# Fitting a nanobody to the strands of a DUF3224 protein

The nanobody covered a surface made mostly of β-strands on a DUF3224 domain-containing protein from Ramlibacter. Glycines and alanines offered little side-chain bulk there, while a glutamine, a valine and several aspartates gave the site a mix of polar, nonpolar and acidic character.

Target sequence: MKLLPTSALCRAALMVVCTASASAAFAGPDRPFKGSLQVEERIGRLGRCPGPQGQPSLGGTFTGTGHATHLGAVQISGSHCITSEPGTPPPAFSLAEGHMTMHSASGDEVLADYAGVFTLVTTGTYTFAGQYVITGGTGRFSDATGGGALTGTLTGDVPSFQQSVSLDALGDIRY

Starting nanobody: DVQLQASGGGSVQAGGSLRLSCVASQNILSIALMGWYRQVPGSQRERVALITRFLTKYAGSVEGRFTISRDNAKNSIYLQMNNLKPEDSAVYYCRALTSGDYWGQGTQVTVSS

Co-folded model of the target and the binder:
């Protein structure tokens, strides 16, 4: 939440503030984290994504809904950069620089970074396999850590640059 | 499906070093969250380190002393453990998270004072 202002409070010479522990007080055990999400992805130019030599700066943006343990019903959004994989049949795409937010109905958020690979299975169907790492959040999740696997199935027409995605998250969270 | 084989444990004196290895039976490192965990008898397993294709994370108790790394060509992850302390004594396990959750057999690390 607001751990950065504590350095300014220490300049005020208040010993109680300077002794505020960087609390391992939330060092409870890791708990299972599981999610089931449905998202709609659009593929296009994304300015924060560097283009490879001679290639366009492509990314994906998505929004969706689902359920996750500890969060309940969620709204989810995020974006990532898309690069080529070295060619083998079937073709694959690499995702990098993924950033996503899961919003619970209570208003608390979980933030995660992700990356992975989409691999063609058959015409109009890809699988995604990758990882996520929880980087924090808001409210009760402000110091959240953890991570796991993110897997899914994409259906849609790649030339239309829109895809429906079913995602499963499996891993751990500590908060 | 995925088998994980951990090795490299042993006994050392405090201040010493060990390097753990974990070999996966399949080429999964580009898609799996991999990690090292440790357990002292009577306690829950604790996360020591994790590695993905894009970052690493460490428990606070080992940060600066332990380094997790990977070699995709060998389907392996490693844990370099330096400046070992008696409280690092435990059974160390490797883990792979993909669509499934896989654990290796442990390797014992014993640090004597």

The structures and binding changes described here were predicted by a computational model, not observed in experiments. Residues are numbered sequentially along each chain, without an antibody numbering scheme.

In the binder's first binding loop, CDR1, Ser30 and Ala32 made backbone hydrogen bonds with target Gln131. Binder Ile31 rested on target Ala129, and binder Leu33 on target Gln131, Gly147 and Gly148. CDR2 lay around target Ala115, Gln131 and Val133, while CDR3 reached target Leu170 and Gly171. Binder Arg47, Arg53 and Arg95 formed salt bridges with target Asp30, Glu85 and Asp172, respectively. Each mutant was built from and compared with the baseline, the best design up to that point.

## 1. Phe54 to Leu

Changing binder Phe54 to Leu in CDR2 was predicted to be severely damaging. The phenylalanine had lain against target Asp113, Tyr114, Ala115 and Val133, whereas the mutant could not be placed reliably on the target. Leucine is also hydrophobic, so this patch probably needed the breadth of a flat ring. The starting design remained the baseline.

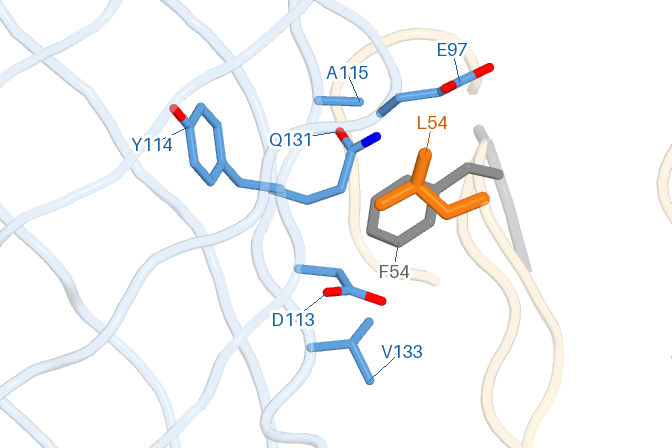
Binder Phe54 to Leu, with the old side chain gray, the new one orange and target residues, including Asp113, Tyr114, Ala115 and Val133, blue. Dashes in these pictures mark polar contacts in a single prediction; the text counts only contacts that most of the models share.

## 2. Thr52 to Asp and Phe54 to Leu

With binder Thr52 changed to Asp and Phe54 to Leu, computed binding went down sharply. The CDR2 threonine had touched target Gln131, and no dependable complex emerged for the pair. Since the leucine was damaging alone, this showed only that the aspartate did not rescue it.

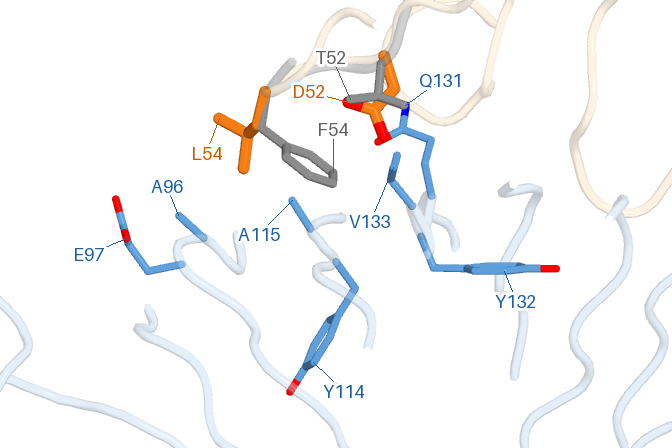
Binder Thr52 to Asp and Phe54 to Leu, overlaid on the baseline pose near target Tyr114, Ala115, Gln131 and Val133.

## 3. Lys57 to Met and Leu97 to Phe

Changing binder Lys57 to Met in CDR2 and Leu97 to Phe in CDR3 had a strongly positive predicted effect, and this mutant became the baseline. The methionine kept the lysine's contact with target Val133 and added Thr145. The phenylalanine covered target Gly148, Leu170 and Gly171, as leucine had, and also reached Asp172. Glycine leaves a strand's backbone exposed, which plausibly suited a flat ring, though neither mutation was tested alone.

Elsewhere, binder Tyr37 gained a hydrogen bond to target Asp172, and binder Arg47 gained a backbone hydrogen bond with target Asp30 and contact with Thr145. Binder Arg53 lost its contacts with target Ser94 and Gly116.

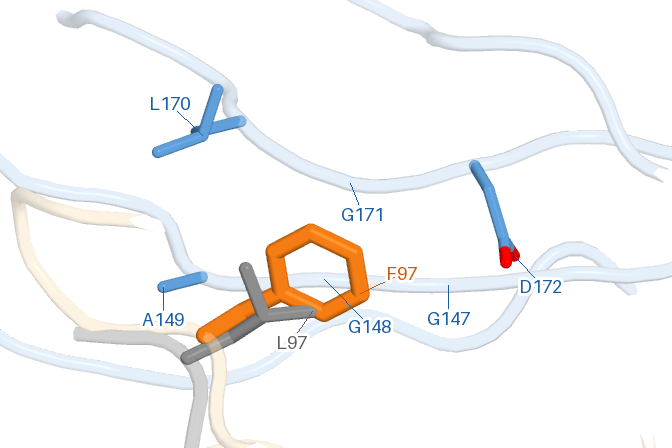
Binder Leu97 to Phe beside target Gly148, Leu170, Gly171 and Asp172.

## 4. Ala32 to Thr and Phe97 to Tyr

A binder carrying Ala32 to Thr and Phe97 to Tyr was far less likely to bind, by the model. The alanine had shared a backbone hydrogen bond with target Gln131, and the ring had covered target Gly148 and Gly171, but the mutant's placement was uncertain. Threonine's branch may have crowded CDR1, or tyrosine's hydroxyl may have lacked a partner. Neither was kept.

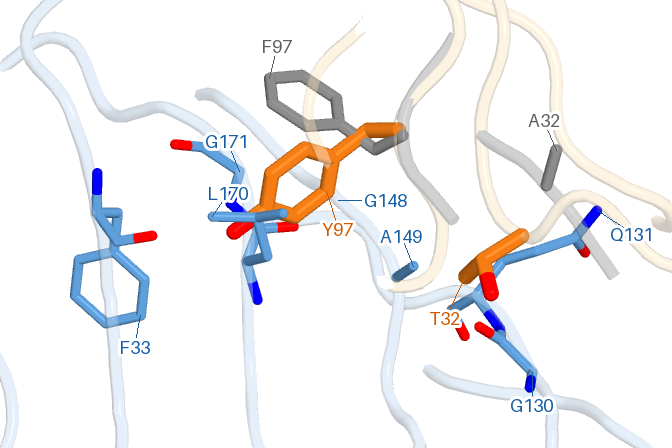
Binder Ala32 to Thr and Phe97 to Tyr, overlaid on the baseline pose near target Gln131, Gly148, Leu170 and Gly171.

## 5. Arg53 to Leu and Thr98 to Asp

Computed binding fell steeply when binder Arg53 was changed to Leu and Thr98 to Asp. The CDR2 arginine had contacted target Ala115 and Gln131, with a backbone hydrogen bond to the latter, while the CDR3 threonine only grazed target Ala149 and Leu170. With two mutations and no trustworthy new structure, the cause stayed open, and the baseline stood.

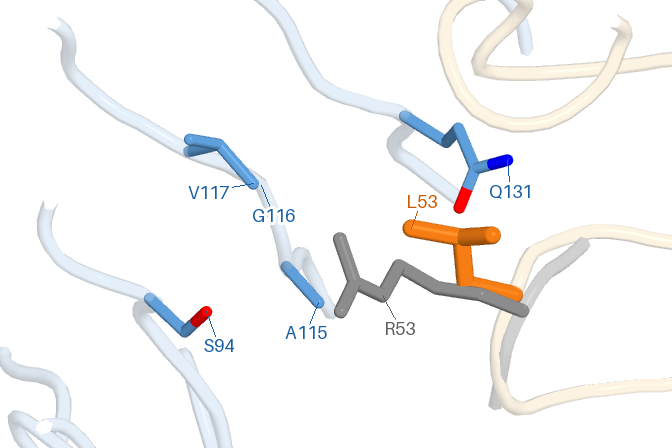
Binder Arg53 to Leu, overlaid on the baseline pose near target Ser94, Ala115 and Gln131.

## 6. Phe54 to Trp and Leu55 to Arg

The CDR2 mutations Phe54 to Trp and Leu55 to Arg were together predicted to be advantageous, and both entered the baseline. Tryptophan met the same target residues as phenylalanine: Asp113, Tyr114, Ala115, Gln131 and Val133. The arginine exchanged leucine's contact with target Val133 for a salt bridge to Asp113. The broader ring, the new charge pair or both could have supplied the gain.

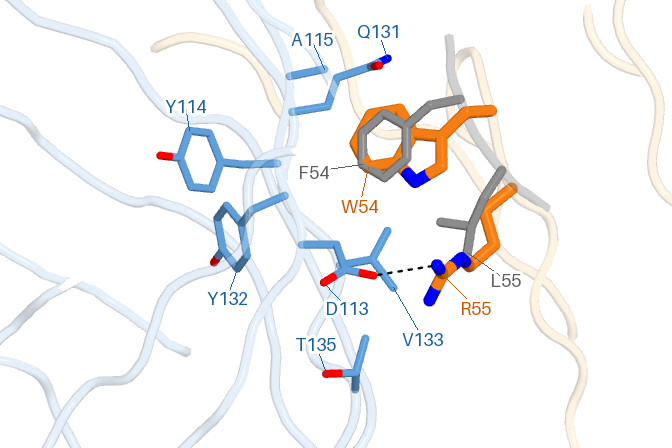
Binder Phe54 to Trp and Leu55 to Arg beside target Asp113, Tyr114, Ala115 and Val133.

## 7. Ile31 to Thr and Phe97 to Gly

The predicted effect of changing binder Ile31 to Thr and Phe97 to Gly was strongly negative. The isoleucine had covered target Ala129, and the ring target Gly148, Leu170, Gly171 and Asp172. Both mutations removed nonpolar surface, which may explain why the model found no convincing fit. Both were discarded.

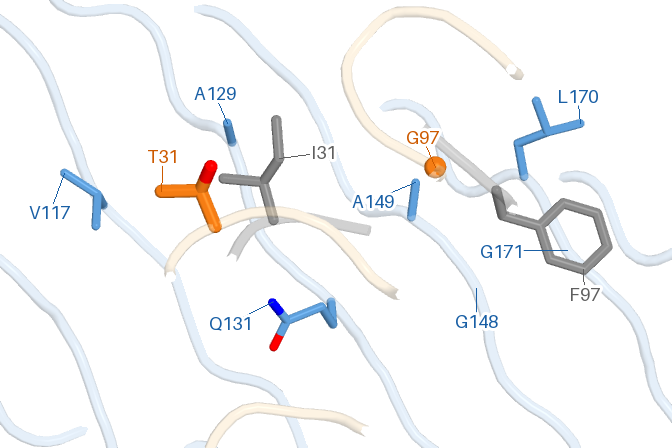
Binder Ile31 to Thr and Phe97 to Gly near target Ala129, Gly148, Leu170 and Gly171.

## 8. Phe97 to Ser

On its own, binder Phe97 to Ser sent computed binding far down. The ring's contacts around target Gly148 and Gly171 gave way to an uncertain complex. A small polar side chain probably could not fill the space above glycines, which have no side chains to meet it. Phenylalanine stayed.

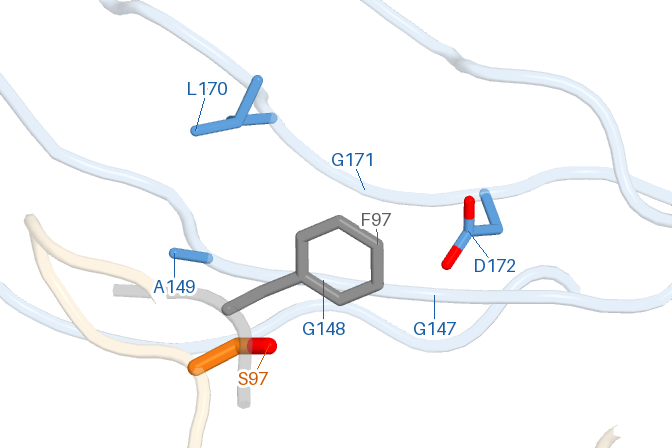
Binder Phe97 to Ser beside target Gly148, Leu170, Gly171 and Asp172.

## 9. Leu33 to Lys

Binder Leu33 to Lys in CDR1 was predicted to be highly damaging and was not kept. Leucine had sat over target Gly147 and Gly148, and the lysine mutant had no reliable bound arrangement. Burying a charge against these glycines would likely cost water contacts and return little.

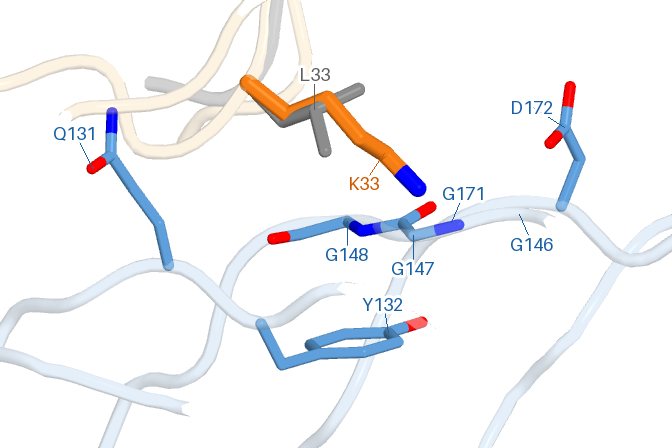
Binder Leu33 to Lys, overlaid on the baseline pose near target Gln131, Gly147 and Gly148.

## 10. Ala32 to Pro

Changing binder Ala32 to Pro made binding much less likely, by the model. Alanine had formed a backbone hydrogen bond with target Gln131, but the proline's contacts could not be established. Proline lacks an amide hydrogen and restricts the backbone, so it may have disturbed how CDR1 lay along the strand. The baseline was unchanged.

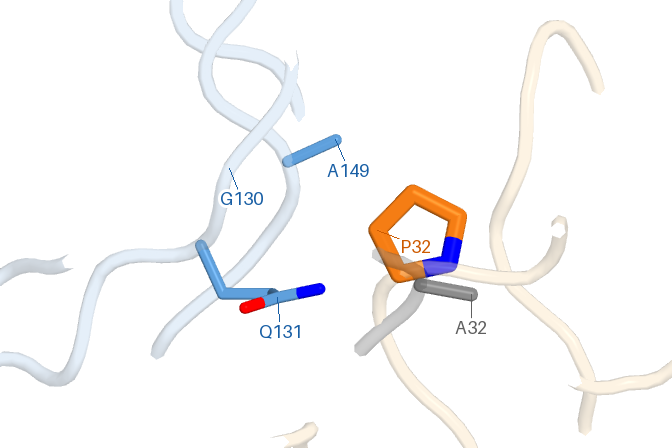
Binder Ala32 to Pro beside target Gly130, Gln131 and Ala149.

## 11. Trp54 to His and Thr98 to Gly

Binder Trp54 to His with Thr98 to Gly had a large negative predicted effect, and the pair was dropped. Tryptophan had spanned the patch around target Tyr114 and Val133, whereas threonine only brushed target Ala149 and Leu170. No credible complex resulted. Histidine's smaller, more polar ring was a plausible cause, although glycine could also have loosened CDR3.

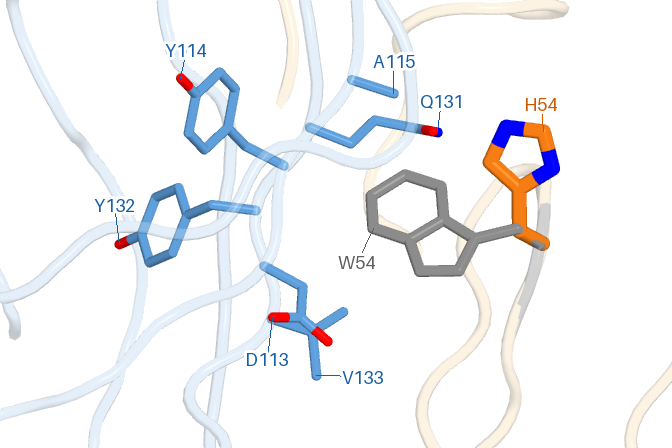
Binder Trp54 to His, overlaid on the baseline pose near target Asp113, Tyr114, Ala115 and Val133.

## 12. Ala32 to Asn

Computed binding dropped heavily with binder Ala32 to Asn, so alanine was retained. Asparagine could in principle have preserved the backbone hydrogen bond with target Gln131, yet the model could not settle on a placement. Threonine, proline and asparagine are all larger than alanine, suggesting limited room at this position.

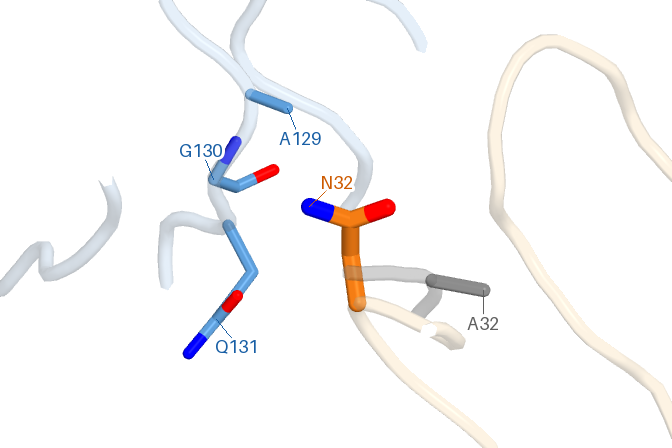
Binder Ala32 to Asn beside target Ala129, Gly130 and Gln131.

## 13. Arg53 to Leu and Met57 to Leu

Changing both Arg53 and Met57 to Leu in the binder was predicted to be tolerated, leaving computed binding about level and the baseline in place. Binder Leu53 kept the arginine's packing and backbone hydrogen bond with target Gln131, while binder Leu57 held target Val133 but lost Thr145. Binder Arg55 gained contact with target Val133, and binder Leu29 and Thr52 lost theirs with target Gln131.

This tolerance pointed to Thr98 to Asp as the likelier problem in mutant 5, although the baselines differed and the threonine's faint contacts did not explain such a loss.

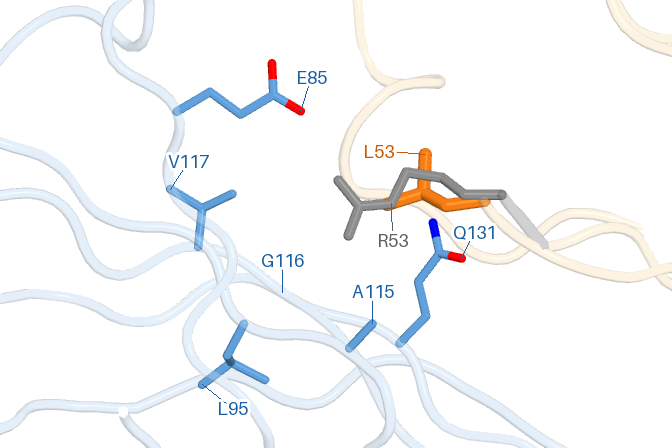
Binder Arg53 to Leu near target Glu85, Ala115, Val117 and Gln131.

## 14. Ile31 to Leu and Leu33 to Ile

The CDR1 mutations Ile31 to Leu and Leu33 to Ile were together predicted to be very damaging, and neither was carried forward. The original residues had fitted against target Ala129, Gly147 and Gly148, while the mutant could not be positioned with confidence. Size and hydrophobicity hardly changed, so the position of the side-chain branch probably mattered at one or both sites.

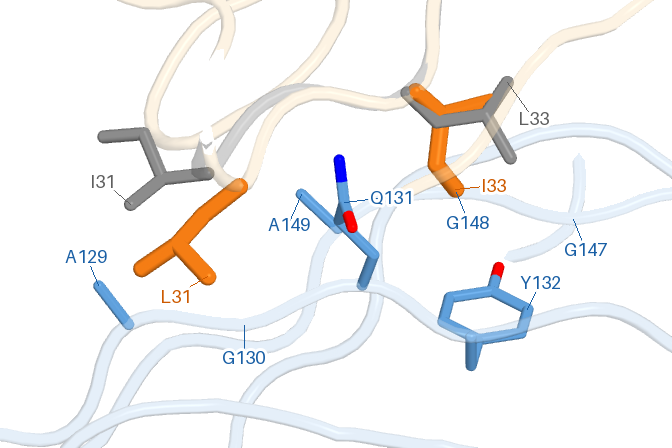
Binder Ile31 to Leu and Leu33 to Ile, overlaid on the baseline pose near target Ala129, Gln131, Gly147 and Gly148.

## 15. Arg53 to Asp

With binder Arg53 to Asp, computed binding went up, and the mutant became the baseline. Arginine had leaned on target Gln131 and shared a backbone hydrogen bond with it, whereas aspartate scarcely reached it. In the binder's CDR1, backbone hydrogen bonds to that glutamine shifted from Leu29 and Ala32 to Ser30 and Ile31, and Leu33 gained contact with it. The aspartate's own contacts did not explain the gain, which may have come from this resettling of CDR1.

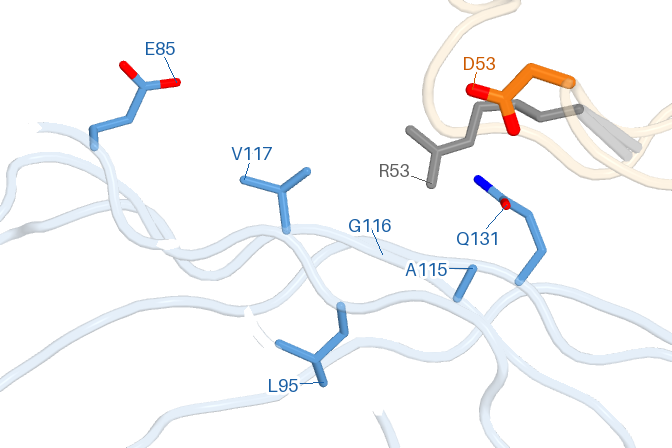
Binder Arg53 to Asp near target Glu85, Ala115, Val117 and Gln131.

## What this target wants from a binder

Mutant 15 was the best design overall, with predicted binding far above the start. It carried Arg53 to Asp, Phe54 to Trp, Leu55 to Arg, Lys57 to Met and Leu97 to Phe.

Final nanobody: DVQLQASGGGSVQAGGSLRLSCVASQNILSIALMGWYRQVPGSQRERVALITDWRTMYAGSVEGRFTISRDNAKNSIYLQMNNLKPEDSAVYYCRAFTSGDYWGQGTQVTVSS

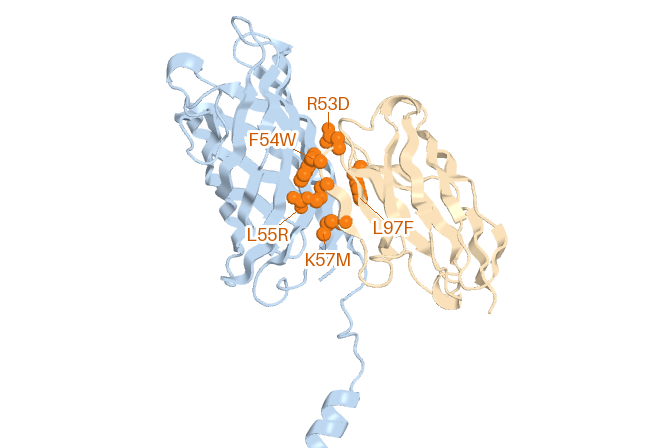
The final complex, with the target pale blue, the binder pale orange and side chains that differ from the start as orange spheres.

The predictions favored two aromatic anchors in this confidently modelled complex: binder Trp54 on the patch around target Tyr114 and Val133, and binder Phe97 over target Gly148, Leu170 and Gly171. They also favored keeping binder Ile31, Ala32 and Leu33, a closely fitted nonpolar stretch in a loop whose backbone hydrogen-bonded with target Gln131.

Around this core, binder Arg47, Arg55 and Arg95 paired with target Asp30, Asp113 and Asp172, and binder Met57 covered target Val133 and Thr145, though their separate contributions were not isolated. Binder position 53 did not need a long, positive side chain and fared better as aspartate.

The predictions argued against giving up a large ring at binder position 54 or 97, enlarging position 32, placing a positive charge at 33, or swapping the branched residues at 31 and 33. Binder Thr98 also deserved caution, since both mutants that altered it lost much computed binding, although each carried a second mutation.